Biochemist: The target is an HTH luxR-type domain-containing protein: MRVRLGPAGGAARDTVAAGLRRAGIELAAGPCDGAVRVAVGRTPGAALDGWPEPGGGPLLLVADAFTAAGVRQAVRAGAVAMLQSAEATPERLLTAVHAARYGEGRMSYDVLVRLLDRAGSAAGHPRPGRDSPLTARQRTVLALVAEGHGNAAIARELSCSQHTVKNVMYDLMTRLHVRNRAHAVAYGVRTGLI

The starting minibinder is: PTRPERQLALLEAFVELLFRASSLVEVARLAQEAAAAGGRVAGVELAQATPDPPLSGERFRLTLRDRAGEALHVRRDGDDIVWRFSR

All structures and binding outcomes here are computed, not measured.

Binder F14 grazes target L112. Does F14H tighten or loosen binding?

Structural biologist: Neither, by the prediction. The binder shifts and H14 has no lasting contact, suggesting the phenylalanine contributes little.

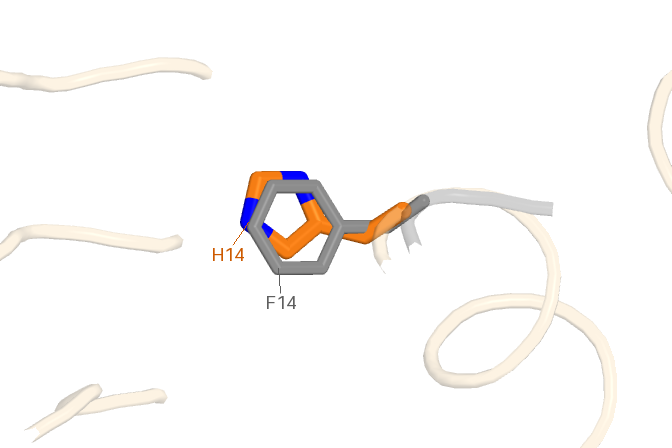
F14H, old side chain gray and new orange, with no target residues (blue elsewhere) near enough to draw. In every panel, a dashed line is a polar contact in that particular model; the text counts only contacts that most of the models share.

Biochemist: Binder P4 brushes target R76, and V82 rests against target E104 and R106. How would you categorise P4Y+V82W?

Structural biologist: Affinity-reducing, as modelled. Y4 hydrogen-bonds to target G78's backbone, but W82 keeps only R106, and binder L11 leaves target L112 and L115. Added bulk may displace the binder.

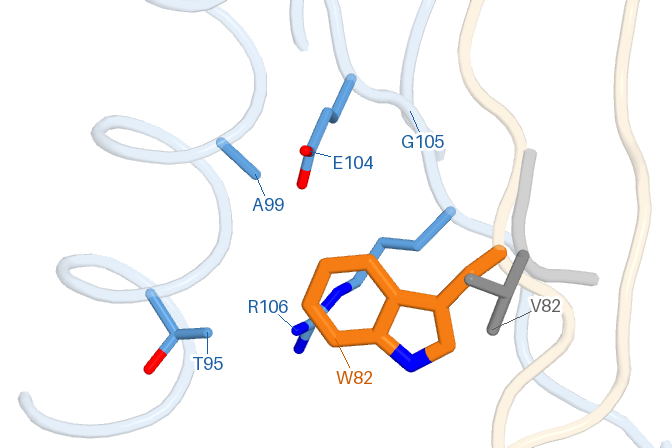
V82W with target E104, G105 and R106.

Biochemist: Binder L8 contacts target R72, V75 and R76; F14 skims target L112. True or false: L8D+F14M favors binding.

Structural biologist: False; predicted binding is about the same. M14 remains peripheral, while D8 forms a salt bridge with target R76, perhaps offsetting lost packing.

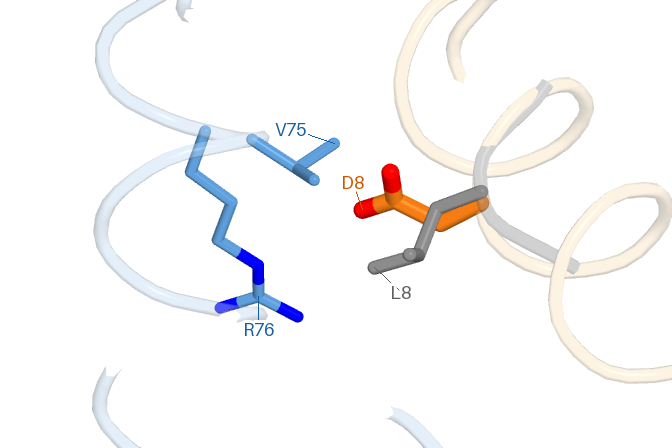
L8D with target V75 and R76.

Biochemist: Binder R20 just reaches target R130. Could you check whether R20N makes a stronger partner than the baseline?

Structural biologist: No, an equivalent one is predicted. N20 has no stable contact, and there was probably little to lose.

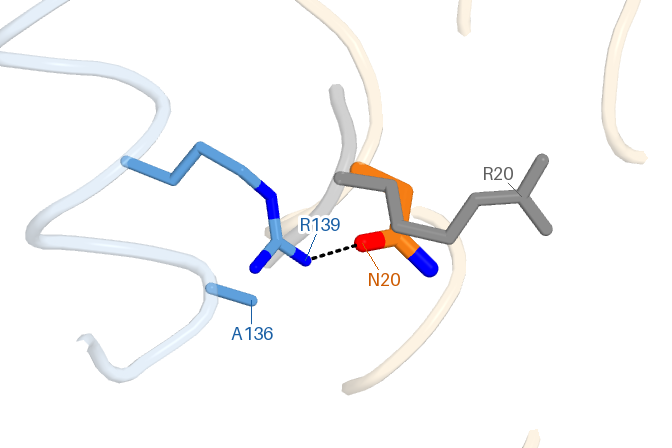
R20N with target A136 and R139.

Biochemist: Binder V15 touches target L112, V113 and L116; D79 shares a backbone hydrogen bond with target Y109. Does V15L+D79R tighten or loosen binding?

Structural biologist: Seemingly neither, in the model. L15 moves to target V71. R79 keeps the backbone bond but sits near target R92, another positive charge. Opposing effects could be cancelling.

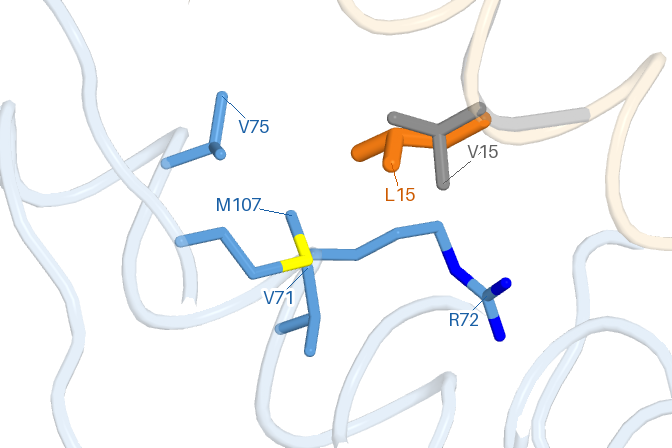
V15L with target V71, R72, V75 and M107.

Biochemist: Binder L8 lies against target R72, V75 and R76, and F19 against target L116. Categorise L8Y+F19S.

Structural biologist: Affinity-neutral, as computed. Y8 retains V75 and S19 loses contact. Binder L11 and L18 settle onto target V75 and L116 respectively, possibly compensating.

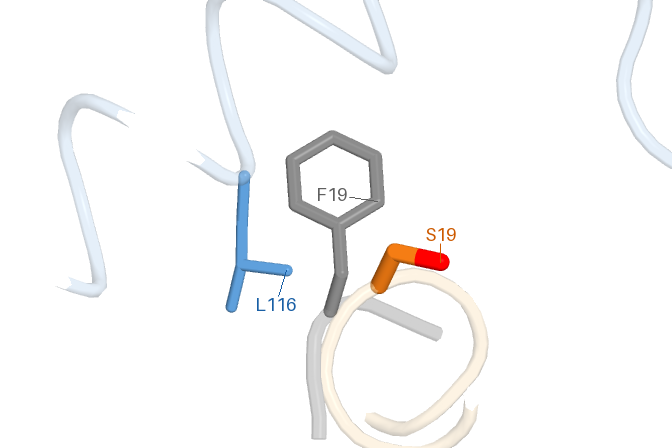
F19S with target L116.

Biochemist: Binder E16 forms a salt bridge with target R118; V82 contacts target E104 and R106. True or false: E16D+V82Q favors binding.

Structural biologist: False; it is predicted to disfavor binding. D16 pairs with target R72 and Q82 hydrogen-bonds to target E104, but binder L8 and L11 lose packing. The polar contacts apparently cannot make up the difference.

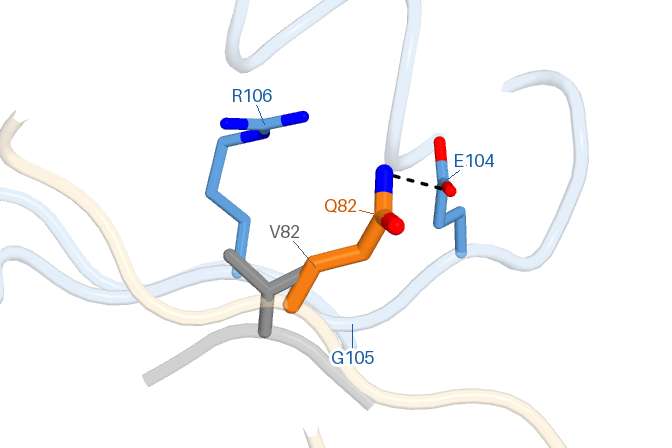
V82Q with target E104, G105 and R106.

Biochemist: Binder V15 meets target L112, V113 and L116, while loop residue G57 has no regular partner. Does V15L+G57D make a stronger binder?

Structural biologist: Yes, a stronger one is predicted, and it becomes the baseline. L15 only grazes target L112 and L116, and D57 holds no contact. However, the binder shifts: L11 gains target V75, L18 gains target L112, and E12 pairs with target R76. That repositioning may explain the gain, though neither substitution can be credited alone.

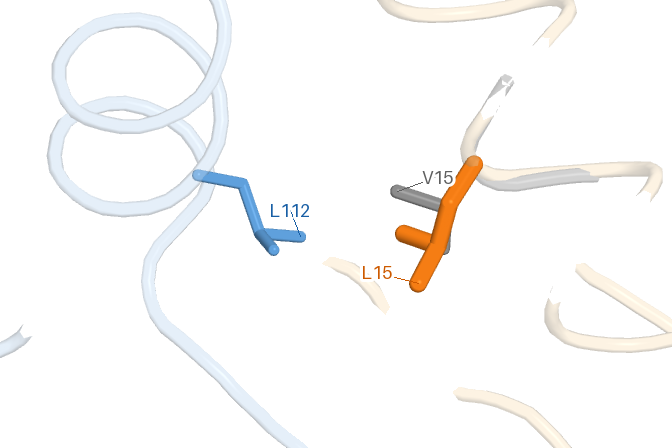
V15L with target L112.

Biochemist: Binder R76 touches target Y109 and hydrogen-bonds to target S159's backbone. Binder W83 covers target M82, G105, R106 and M107. Does R76M+W83N tighten or loosen binding?

Structural biologist: It loosens it, going by the prediction. M76 disengages, and N83 retains only target G105, including their backbone bond. Strand pairing probably needs support from side-chain packing.

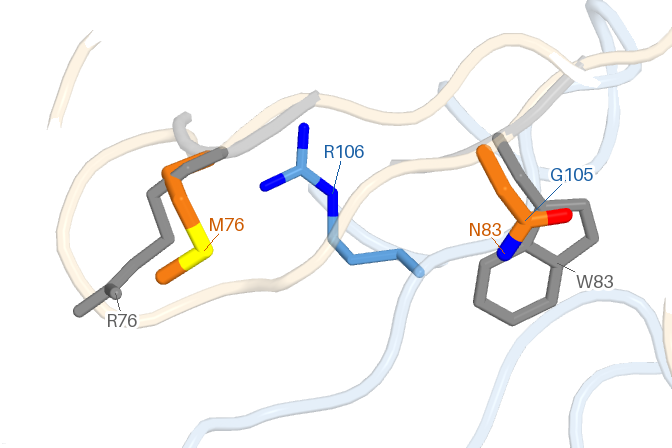
R76M+W83N with target G105 and R106.

Biochemist: Binder G39 sits in a loop without lasting target contact. Categorise G39E.

Structural biologist: Affinity-enhancing, as modelled, so it joins the baseline. E39 also lacks a partner, so direct contacts don't explain this. Elsewhere, binder E16 gains a salt bridge with target R72, and binder L24 reaches target L112.

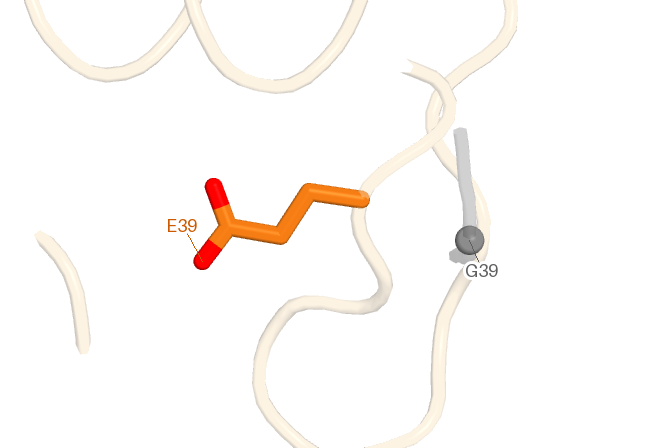
G39E, with no target residue close enough to draw.

Biochemist: Binder L24, on the second helix, nestles against target Y109 and L112; D57 brushes that tyrosine. True or false: L24F+D57L favors binding.

Structural biologist: False; predicted binding is far weaker. Neither new residue holds a contact, and binder F19 and R76 lose packing. Phenylalanine may not fit leucine's space, though D57L could contribute.

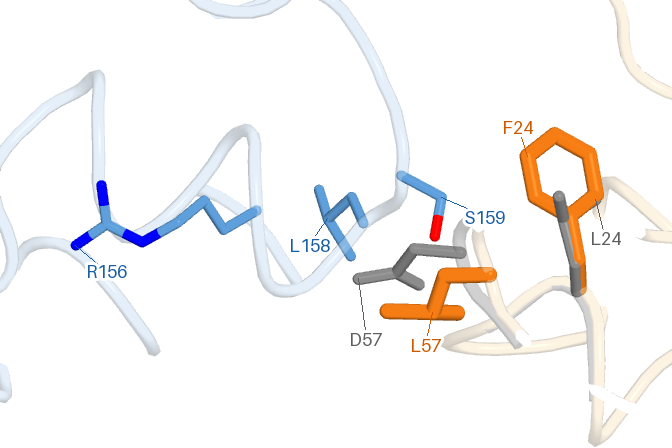
L24F+D57L with target R156, L158 and S159.

Biochemist: Binder E58, in a loop, and R61, on the second strand, have no consistent target contacts. Could you check whether E58D+R61E gives a stronger partner?

Structural biologist: No, a comparable one is expected. Both remain unengaged, which may be why even a charge reversal is tolerated.

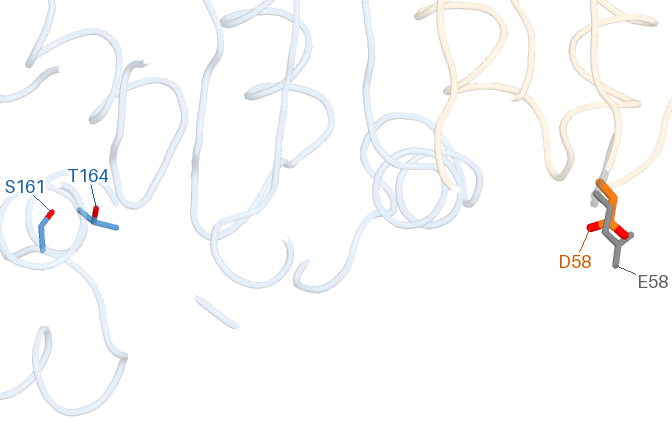
E58D with target S161 and T164.

Biochemist: Binder L15 now rests on target V71 and V75. With L15Q, is binding tightened or loosened?

Structural biologist: Greatly loosened, the model suggests. Q15 moves to target L116, and the salt bridges of the binder's first helix rearrange. A polar amide probably suits those two nonpolar valines poorly.

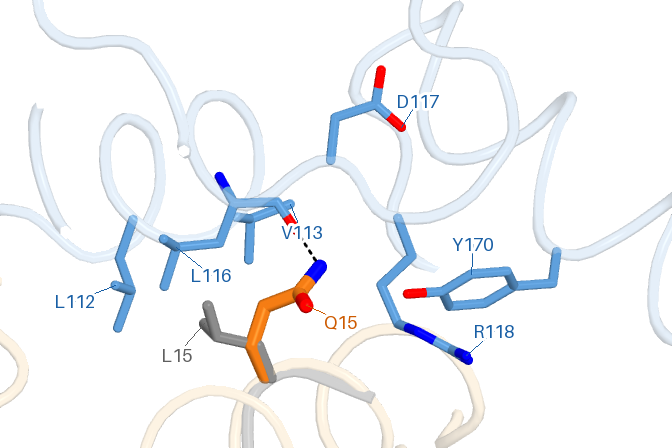
L15Q with target L112, V113 and L116.

Biochemist: Binder D79 and I81 make backbone bonds with target Y109 and M107 respectively, and I81 leans on target Y109 and L112. Categorise D79W+I81E.

Structural biologist: Strongly affinity-reducing, as predicted. Both backbone bonds disappear; W79 skims target Y170 and E81 keeps only Y109. A charge at this hydrophobic site plausibly disrupts strand pairing, although the tryptophan may share responsibility.

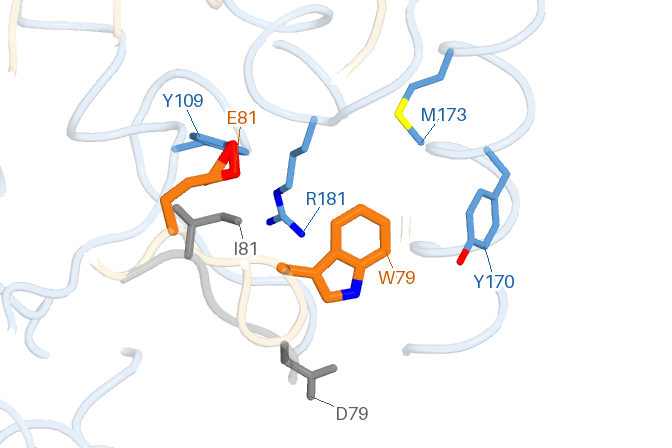
D79W+I81E with target Y109, Y170, M173 and R181.

Biochemist: Binder loop residue S23 grazes target L116, and D79 has its backbone bond to target Y109. True or false: S23Y+D79S favors binding.

Structural biologist: False; computed binding weakens. Y23 only brushes target L116 and L158, S79 keeps the bond, and binder L24 leaves target L112. Removing negative charge near target R92 might matter, as might the bulkier tyrosine.

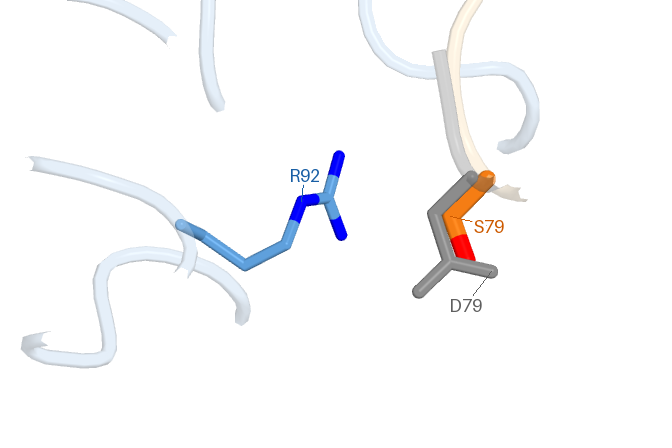
D79S with target R92.

Biochemist: Does D79G alone, at that same residue bonded to target Y109, give a stronger partner?

Structural biologist: No, a weaker one is predicted. The backbone bond survives, so the cost may come from lost charge or a floppier loop. Binder R75 also approaches the like-charged target R106.

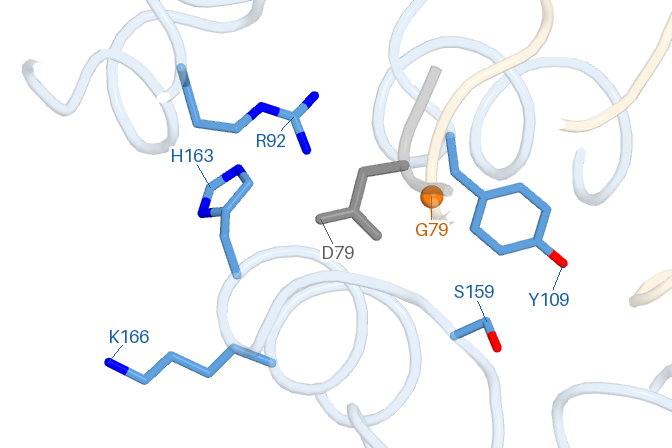
D79G with target R92 and Y109.

Biochemist: Binder L18 contacts target L112 and L116; R84 lightly touches target E104. Does L18V+R84E tighten or loosen binding?

Structural biologist: It tightens it, by the prediction, and both substitutions are kept. V18 retains both leucines and adds target L115. E84 lies near the like-charged target E104, so improved packing seems the likelier reason, but neither substitution is tested alone.

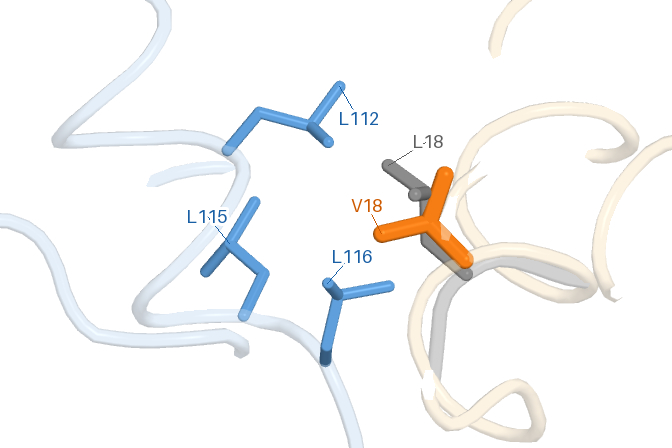
L18V with target L112, L115 and L116.

Biochemist: Which variant ranks highest overall?

Structural biologist: The one carrying V15L+L18V+G39E+G57D+R84E, predicted to bind far better than the start, with a confidently modelled interface: PTRPERQLALLEAFLELVFRASSLVEVARLAQEAAAAGERVAGVELAQATPDPPLSDERFRLTLRDRAGEALHVRRDGDDIVWEFSR

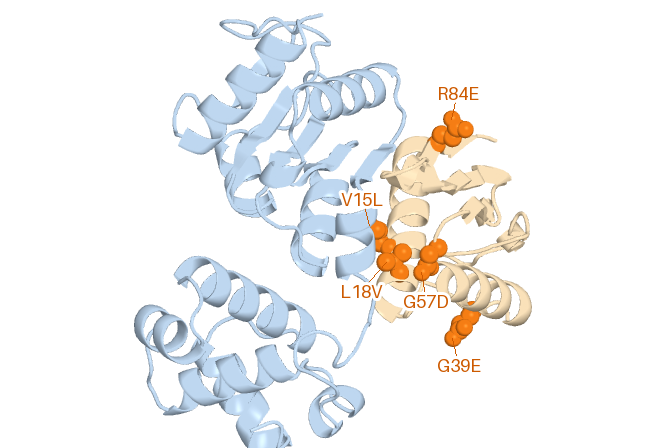
The final complex, target pale blue and binder pale orange, with side chains differing from the start as orange spheres.

Biochemist: What does this target want from a binder?

Structural biologist: The predictions favor a hydrophobic helix face alongside a paired strand. On the binder's first helix, that means leucine at 15 against target V71 and V75, and an aliphatic residue at 18 against target L112, L115 and L116. Acidic binder residues E12 and E16 complement target R76 and R72, while binder L24 covers target Y109 and L112.

Along the strand and its preceding loop, binder D79, I81 and W83 make backbone bonds to target Y109, M107 and G105. The favored designs keep aspartate at 79 and nonpolar side chains at 81 to 83, with binder D77 and D80 pairing with target R106, and binder R75 with target E104.

The predictions argue against glutamine at binder position 15 and glycine at 79. Less certainly, because they come in paired substitutions, they disfavor phenylalanine at 24, glutamate at 81, tryptophan or glutamine at 82, and asparagine at 83. Binder positions 14, 20, 58 and 61 appear tolerant of the changes tried.